The starting design is a 125-residue nanobody with no dependable predicted position on its target, a DUF5318 domain-containing protein from Actinomycetota. All the structures and binding effects we discuss come from computation, not from bench experiments.

Target: MSGDFSRSGNTSELASIDYLLAKKSLLREYKAGQIAKHELCDAHPDLIRAAKSIGMPSGELCEVCGSGDIVHVSYAFGPKLPSHGRCISGSDELARLRATVSQFTCYVVEVCPECHWNHLVRQF

Starting nanobody: QVQLVESGGGLVQTGGSLRLSCAASGRYSFQFIMGWFRQAPGKEREFVSSIGHDPTSTFYANSVKGRFTISRDNAKNTVYLQMNSLKAEDTAVYYCAARRLGGFFDPDYDYYSYWGQGTQVTVSS

This is the structural model for those sequences.
């Protein structure tokens, strides 16, 4: 069984999943013509709205469209959180969440606000 | 494109069990939140259960909590719904669905972009 549960407090950095290799493999197939752009650029409108309003700059350009600036958007899920996730608006909110909620999993998604590429970056 | 194919439906007596399977095609299907919905004749499609990429990130409709269990095998790109203690009101066409992560907490139906064709579950007395 794969996957890590988020933990509160100082133990949360012990468990995480990184999606960089999966992302690189997917992009390689796209560049080889094996996957269509519309299959990758399918971010939900609410995710795009979050990316534009509270997205954290990554410093990288989108590898699909070549022009968009990639941002990160984070969502927390857990038993005491909304069932469809809580969008995290910054490191201060994440710190407060870690201090007040005993268990959650945080998903970090990279998003291109221009072409709507989206992919998991990590979870913790 | 993602294609979803359900299987495992059938006829079962009240109190019985069935296990539904949903095979997903596509390499990046592991990134989808997968869900099960059902639609009884003359009724609107309703949420049953969902599972994130992390197999422990599961959610259930109140009407099925404790009786249904969702699971996934990412190596096989397959999602399962174990249905126990079945009741007549569980009779419906069950649909597998997939969505991307995101959204500001709008719960439903319009978040799922990919759908299977459905499998019939009939619970008789």

Numbering runs sequentially along each chain and follows no antibody scheme. Substitutions are always in the binder, and each candidate is built from and compared with the incumbent, the best design so far.

We begin with binder Phe59 in CDR2 and Arg99 in CDR3, whose partners we cannot assign. Is binding gained or reduced with F59G/R99G?

Result: Reduced, the prediction says, and the nanobody still has no clear position. Glycines may make the loops floppier, but we have no contacts to check that against.

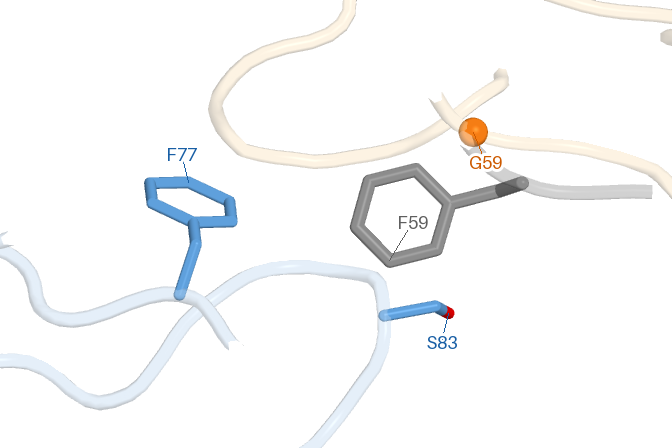
F59G near target Phe77 and Ser83, with the old side chain gray, the new one orange and target residues blue. The close-ups each come from a single predicted structure, whose polar contacts are dashed; the text goes by what most predictions agree on, which may be fewer bonds.

Binder Ser57 in CDR2 and Asp108 in CDR3 likewise lack assignable partners. How does S57F/D108G look for binding?

Result: Poor; predicted binding deteriorates. Adding a ring and removing a charge leaves the placement uncertain and the loss unexplained.

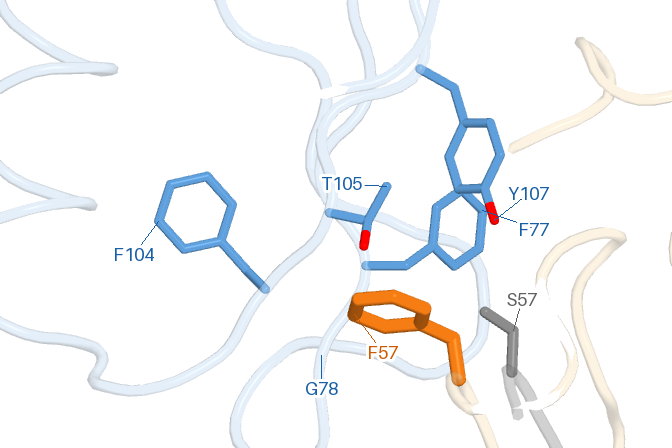
S57F near target Phe77, Gly78 and Tyr107.

Now take binder Tyr28 in CDR1, with Arg100 and Tyr114 in CDR3, all equally unplaced. What happens to binding when the nanobody carries Y28T/R100Y/Y114F?

Result: Binding is expected to deteriorate. No trustworthy interface emerges to tell us why.

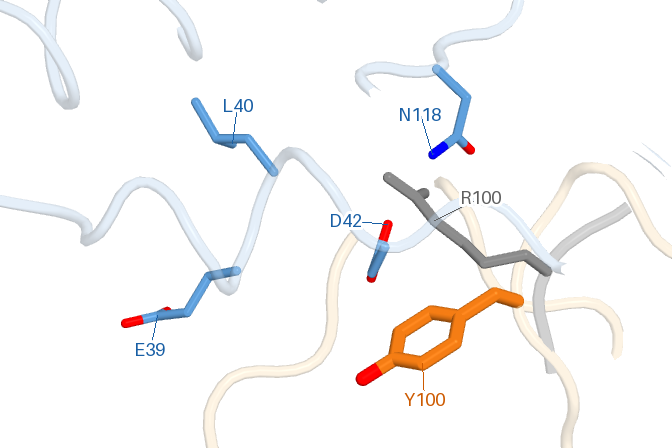
R100Y near target Glu39, Asp42 and Asn118.

Binder Arg27, Asp54 and Leu101 lie in CDR1, CDR2 and CDR3 respectively, their contacts unknown. Would R27K/D54S/L101V tighten or loosen the grip on the target?

Result: Loosen it, by prediction, with the position again unresolved. The starting design remains the incumbent.

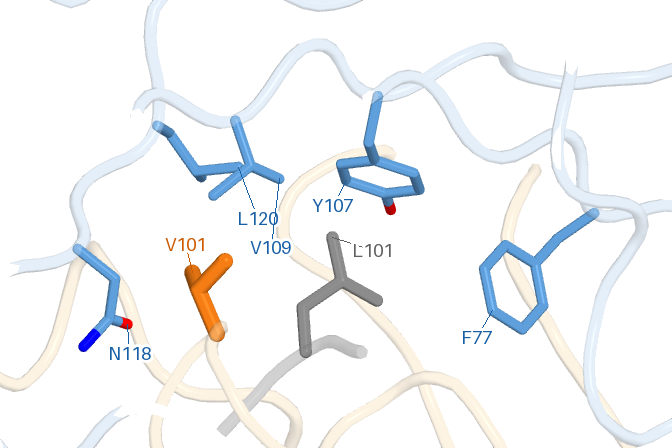
L101V near target Phe77, Val109 and Leu120.

Consider the binder's CDR3 alone, where Leu101, Phe104 and Pro107 have no established partners. Is binding gained or reduced with L101I/F104E/P107E?

Result: Gained, by a large predicted margin, and the nanobody takes up a definite position. Its Ile101 rests against target Tyr75, Phe77 and Val109, its Glu104 backbone hydrogen-bonds to target His84, and its Glu107 finds no lasting partner. Branched isoleucine plausibly suits that hydrophobic patch, though we cannot divide the credit. All three substitutions carry forward.

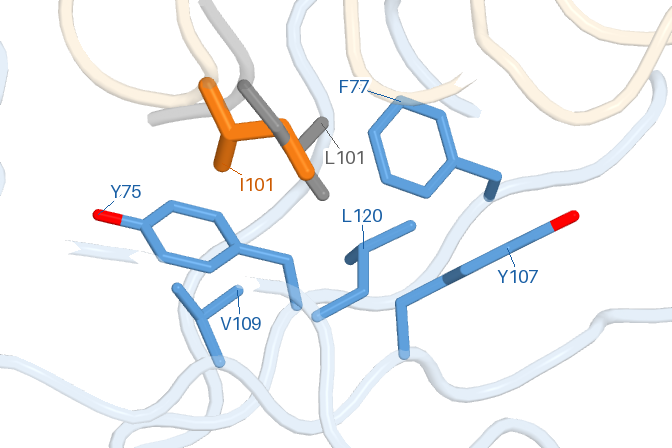
L101I near target Tyr75, Phe77 and Val109.

In this incumbent, binder Arg100 forms a salt bridge with target Asp42 and leans on target Asn118. Binder Gly102 grazes the target's His44, Asp46, Leu47, Tyr75 and His84. How does R100K/G102F look for binding?

Result: Very poor; modelled binding falls sharply and the placement becomes unreliable. Lysine preserves the charge, so we might suspect crowding by the new ring, but neither change is tested alone.

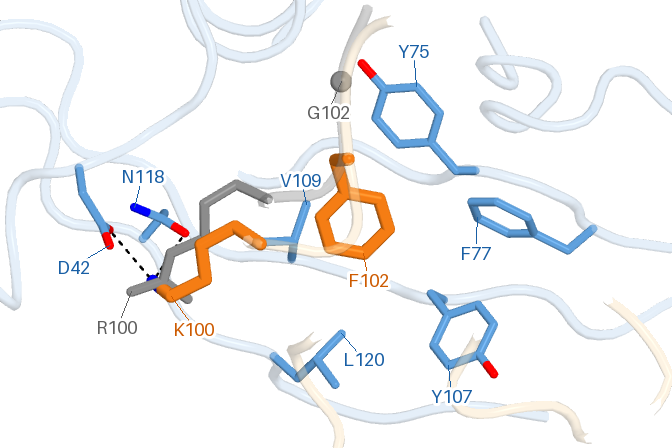
R100K/G102F near target Asp42, Tyr75 and Asn118.

Binder Arg100 thus still pairs with target Asp42, while binder His53 lies against target Tyr107 and binder Phe105 has no regular partner. What happens to binding with H53P/R100K/F105S?

Result: Predicted binding improves greatly, and this candidate becomes the incumbent. Binder Pro53 meets target Phe77 and Tyr107. Binder Lys100 keeps the salt bridge and hydrogen-bonds to both the backbone and side chain of target Asn118, while binder Ser105 brushes target His84. Elsewhere, binder Tyr111 gains a hydrogen bond to target Asp46, though some CDR1 contacts go. Better polar pairing and the removal of an idle ring may both contribute. Lysine at 100 is evidently acceptable here.

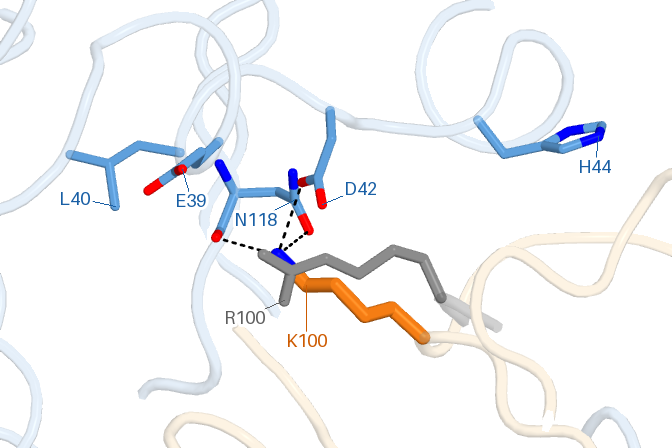
R100K near target Asp42, His44 and Asn118.

Binder Gln31 touches target Leu120 and hydrogen-bonds to its backbone. Binder Pro53 sits on target Phe77 and Tyr107, and binder Tyr111 engages target His44 and Asp46. Would Q31Y/P53V/Y111H tighten or loosen the grip?

Result: Loosen it, in the model. Binder Tyr31, Val53 and His111 keep much the same packing, but the hydrogen bonds to target Leu120 and Asp46 disappear, and binder Ile101 leaves target Tyr107. The lost polar contacts are a reasonable explanation.

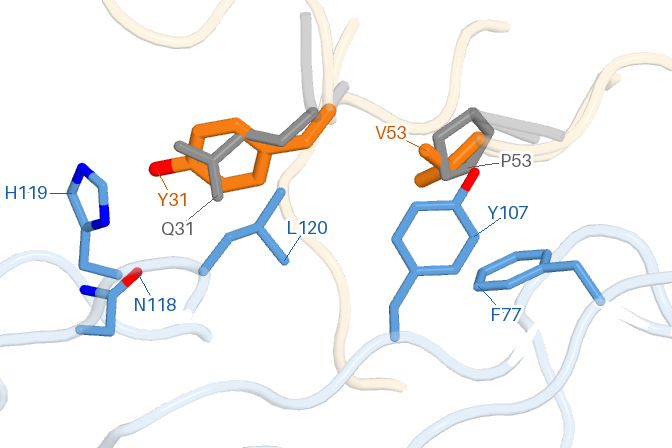
Q31Y/P53V near target Phe77, Tyr107 and Leu120.

Binder Gln31 still holds target Leu120, and binder Gly52 only skims target Phe77 and Ser83. Is binding gained or reduced with Q31E/G52M?

Result: Gained, as computed, and the nanobody shifts. Its Glu31 lies against target Tyr19 and hydrogen-bonds to target His119. Its Met52 covers target Phe77 and Tyr107, and its Phe59 reaches target Phe77, Gly78 and Pro79, while a few other contacts lapse. Flexible, nonpolar methionine may fill space that glycine leaves empty, although the glutamate could matter too. Both substitutions join the incumbent.

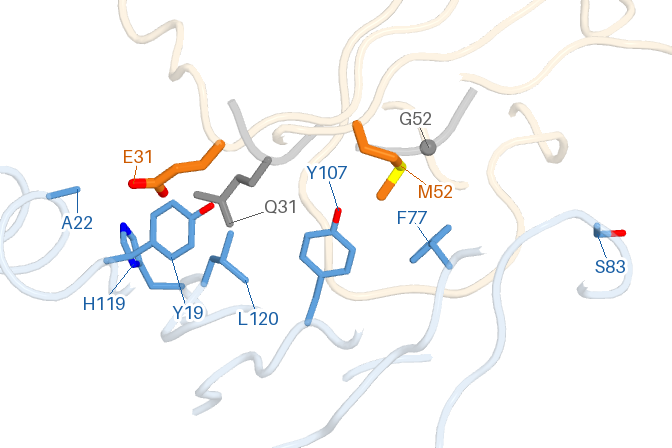
Q31E/G52M near target Tyr19, Phe77, Tyr107 and His119.

Binder Phe30 rests on target Tyr19, and binder Ser57 just reaches target Thr105. Binder Asp106 touches and hydrogen-bonds to target His84, and pairs backbone to backbone with target Ser83. How does F30V/S57V/D106V look for binding?

Result: Unremarkable, with predicted binding about unchanged, so the incumbent stays. Binder Val30 and Val57 have no persistent contacts. Binder Val106 keeps the backbone pairing and nestles against target Phe77 and His84, but loses the hydrogen bond to the histidine. New packing may offset the losses.

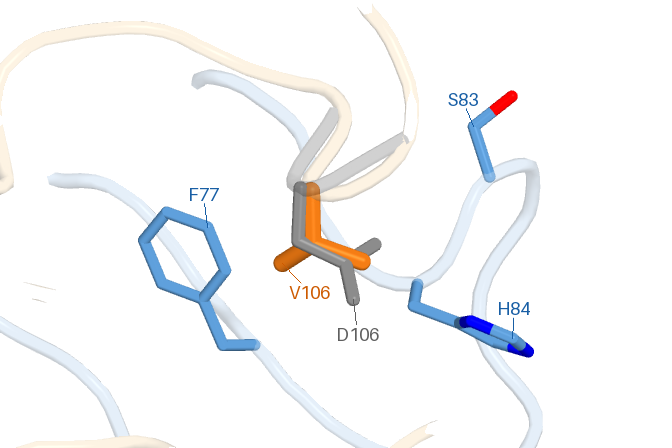
D106V near target Phe77, Ser83 and His84.

Binder Tyr28 has no stable partner, while binder Gly102 lightly contacts target His44, Leu47, Tyr75 and Val109. What happens to binding when the nanobody carries Y28T/G102F?

Result: Binding is predicted to deteriorate. Binder Phe102 presses against target His44, Leu47 and Tyr75, and binder Thr28 stays unengaged, but binder Glu31 trades target Tyr19 and His119 for the backbone of target Leu120. Rearrangement of CDR1 may cost more than the ring supplies.

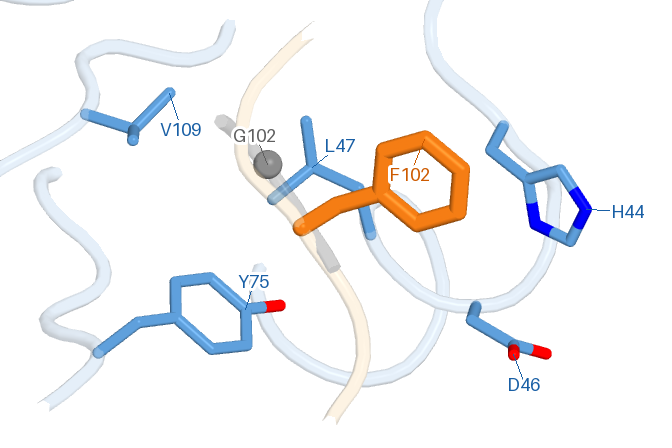
G102F near target His44, Asp46, Leu47 and Tyr75.

Pair that same lightly touching glycine with binder Thr56, which makes no consistent contact. Would T56S/G102F tighten or loosen the grip?

Result: Neither, likely; computed binding is about level, and the incumbent stands. Binder Ser56 remains free, and binder Phe102 again meets target His44, Leu47 and Tyr75. However, binder Glu31, Ile101 and Glu104 lose contacts with target His119, Val109 and Tyr75, respectively. The ring seems to fit at the expense of other interactions.

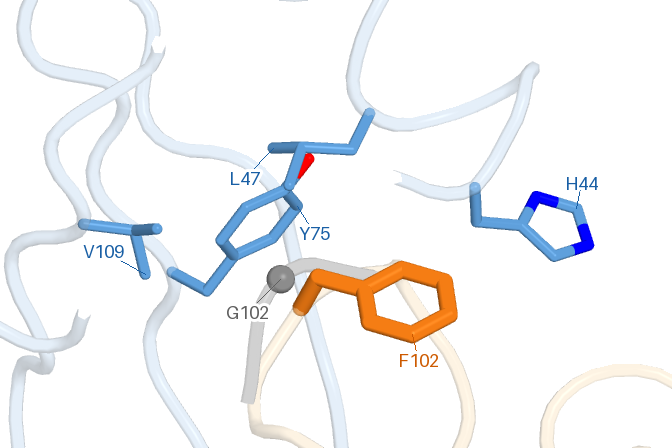
G102F near target His44, Leu47, Tyr75 and Val109.

Beside binder Gly102 and its faint contacts, binder Gly103 grazes target Tyr75 and Phe77. Binder Tyr114 brushes target Asp42. Is binding gained or reduced with G102W/G103Y/Y114N?

Result: Greatly reduced in the prediction, with no credible placement left. Adjacent bulky rings may prevent a loop shape that the glycines allow, though the change at 114 could contribute.

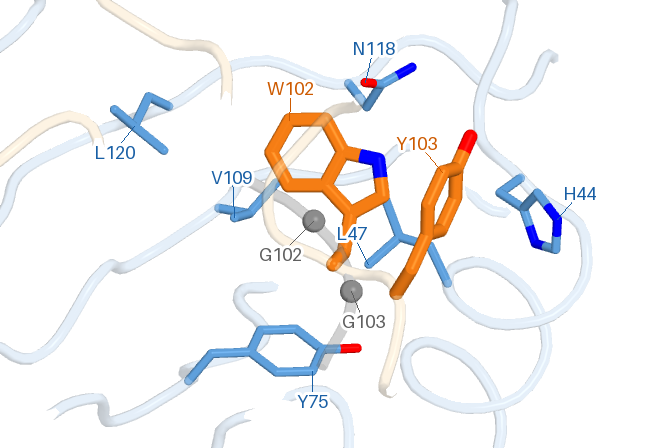
G102W/G103Y near target His44, Leu47 and Tyr75.

Recall that binder Thr56 is unengaged, binder Gly102 makes only glancing contacts, and binder Asp106 holds target Ser83 and His84. How does T56S/G102F/D106V look for binding?

Result: Unremarkable; modelled binding is about the same, and we keep the incumbent. The nanobody shifts, its Ser56 grazing target Gln103, its Phe102 meeting target His44 and Leu47, and its Val106 retaining only the backbone bond to target Ser83. Binder Asp54 gains hydrogen bonds to target Thr105 and Tyr107, while binder Ile33 and Phe59 leave target Phe77. The exchanges apparently cancel.

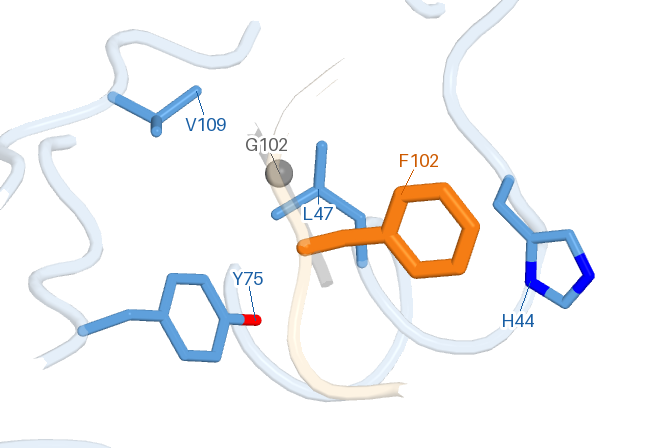
G102F with target His44, Leu47, Tyr75 and Val109.

Binder Pro53 now only skims target Tyr19 and Tyr107, as binder Arg99 does target Phe77, and binder Gly102 the patch around target Leu47. What happens to binding with P53E/R99Y/G102S?

Result: Predicted binding deteriorates severely, and the position becomes uncertain. Such light contacts do not explain the loss; perhaps these residues help shape the loops.

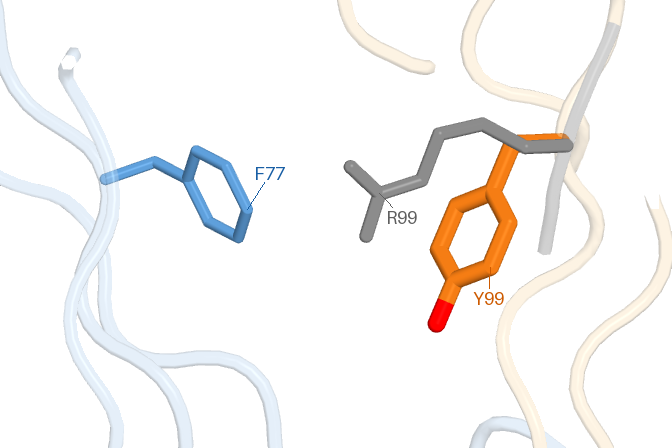
R99Y near target Phe77, with the candidate laid onto the incumbent's pose.

The best design overall is therefore the incumbent carrying Q31E/G52M/H53P/R100K/L101I/F104E/F105S/P107E. It is predicted to bind far better than the start, through a confidently modelled interface.

Final nanobody: QVQLVESGGGLVQTGGSLRLSCAASGRYSFEFIMGWFRQAPGKEREFVSSIMPDPTSTFYANSVKGRFTISRDNAKNTVYLQMNSLKAEDTAVYYCAARKIGGESDEDYDYYSYWGQGTQVTVSS

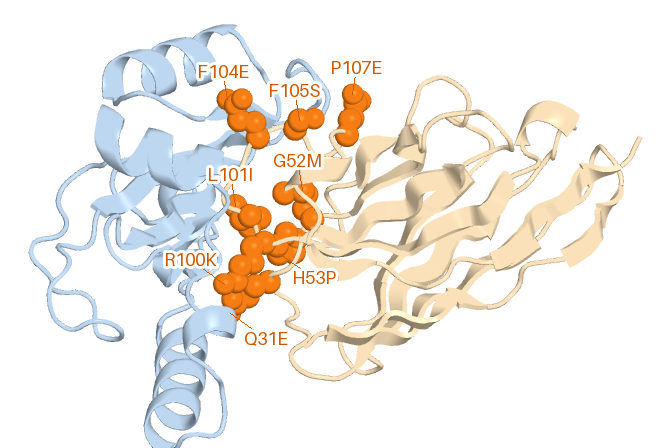
The final complex, with the target pale blue, the binder pale orange and side chains that differ from the start as orange spheres.

So what does this target want? The predictions favor hydrophobic side chains over its strands: binder Ile101 on target Tyr107, Val109 and Leu120, and binder Ile33, Met52 and Phe59 around target Phe77.

Around that core, they favor matched polar groups. Binder Lys100 offers a positive charge to target Asp42, as binder Arg27 does to target Glu29. Binder Glu31, Glu104 and Tyr111 hydrogen-bond to the target's His119, Cys87 backbone and Asp46, respectively. The backbones of binder Ser105 and Asp106 pair with target Gly85 and Ser83, flanking target His84. Since the gains come in groups, these are preferences for combinations.

The predictions discourage combinations that sacrifice hydrogen bonds at both binder 31 and 111, put large rings at both 102 and 103, or replace binder Pro53, Arg99 and Gly102 together. Phenylalanine at 102 sometimes fits but never accompanies a predicted gain, so glycine remains the favored choice there.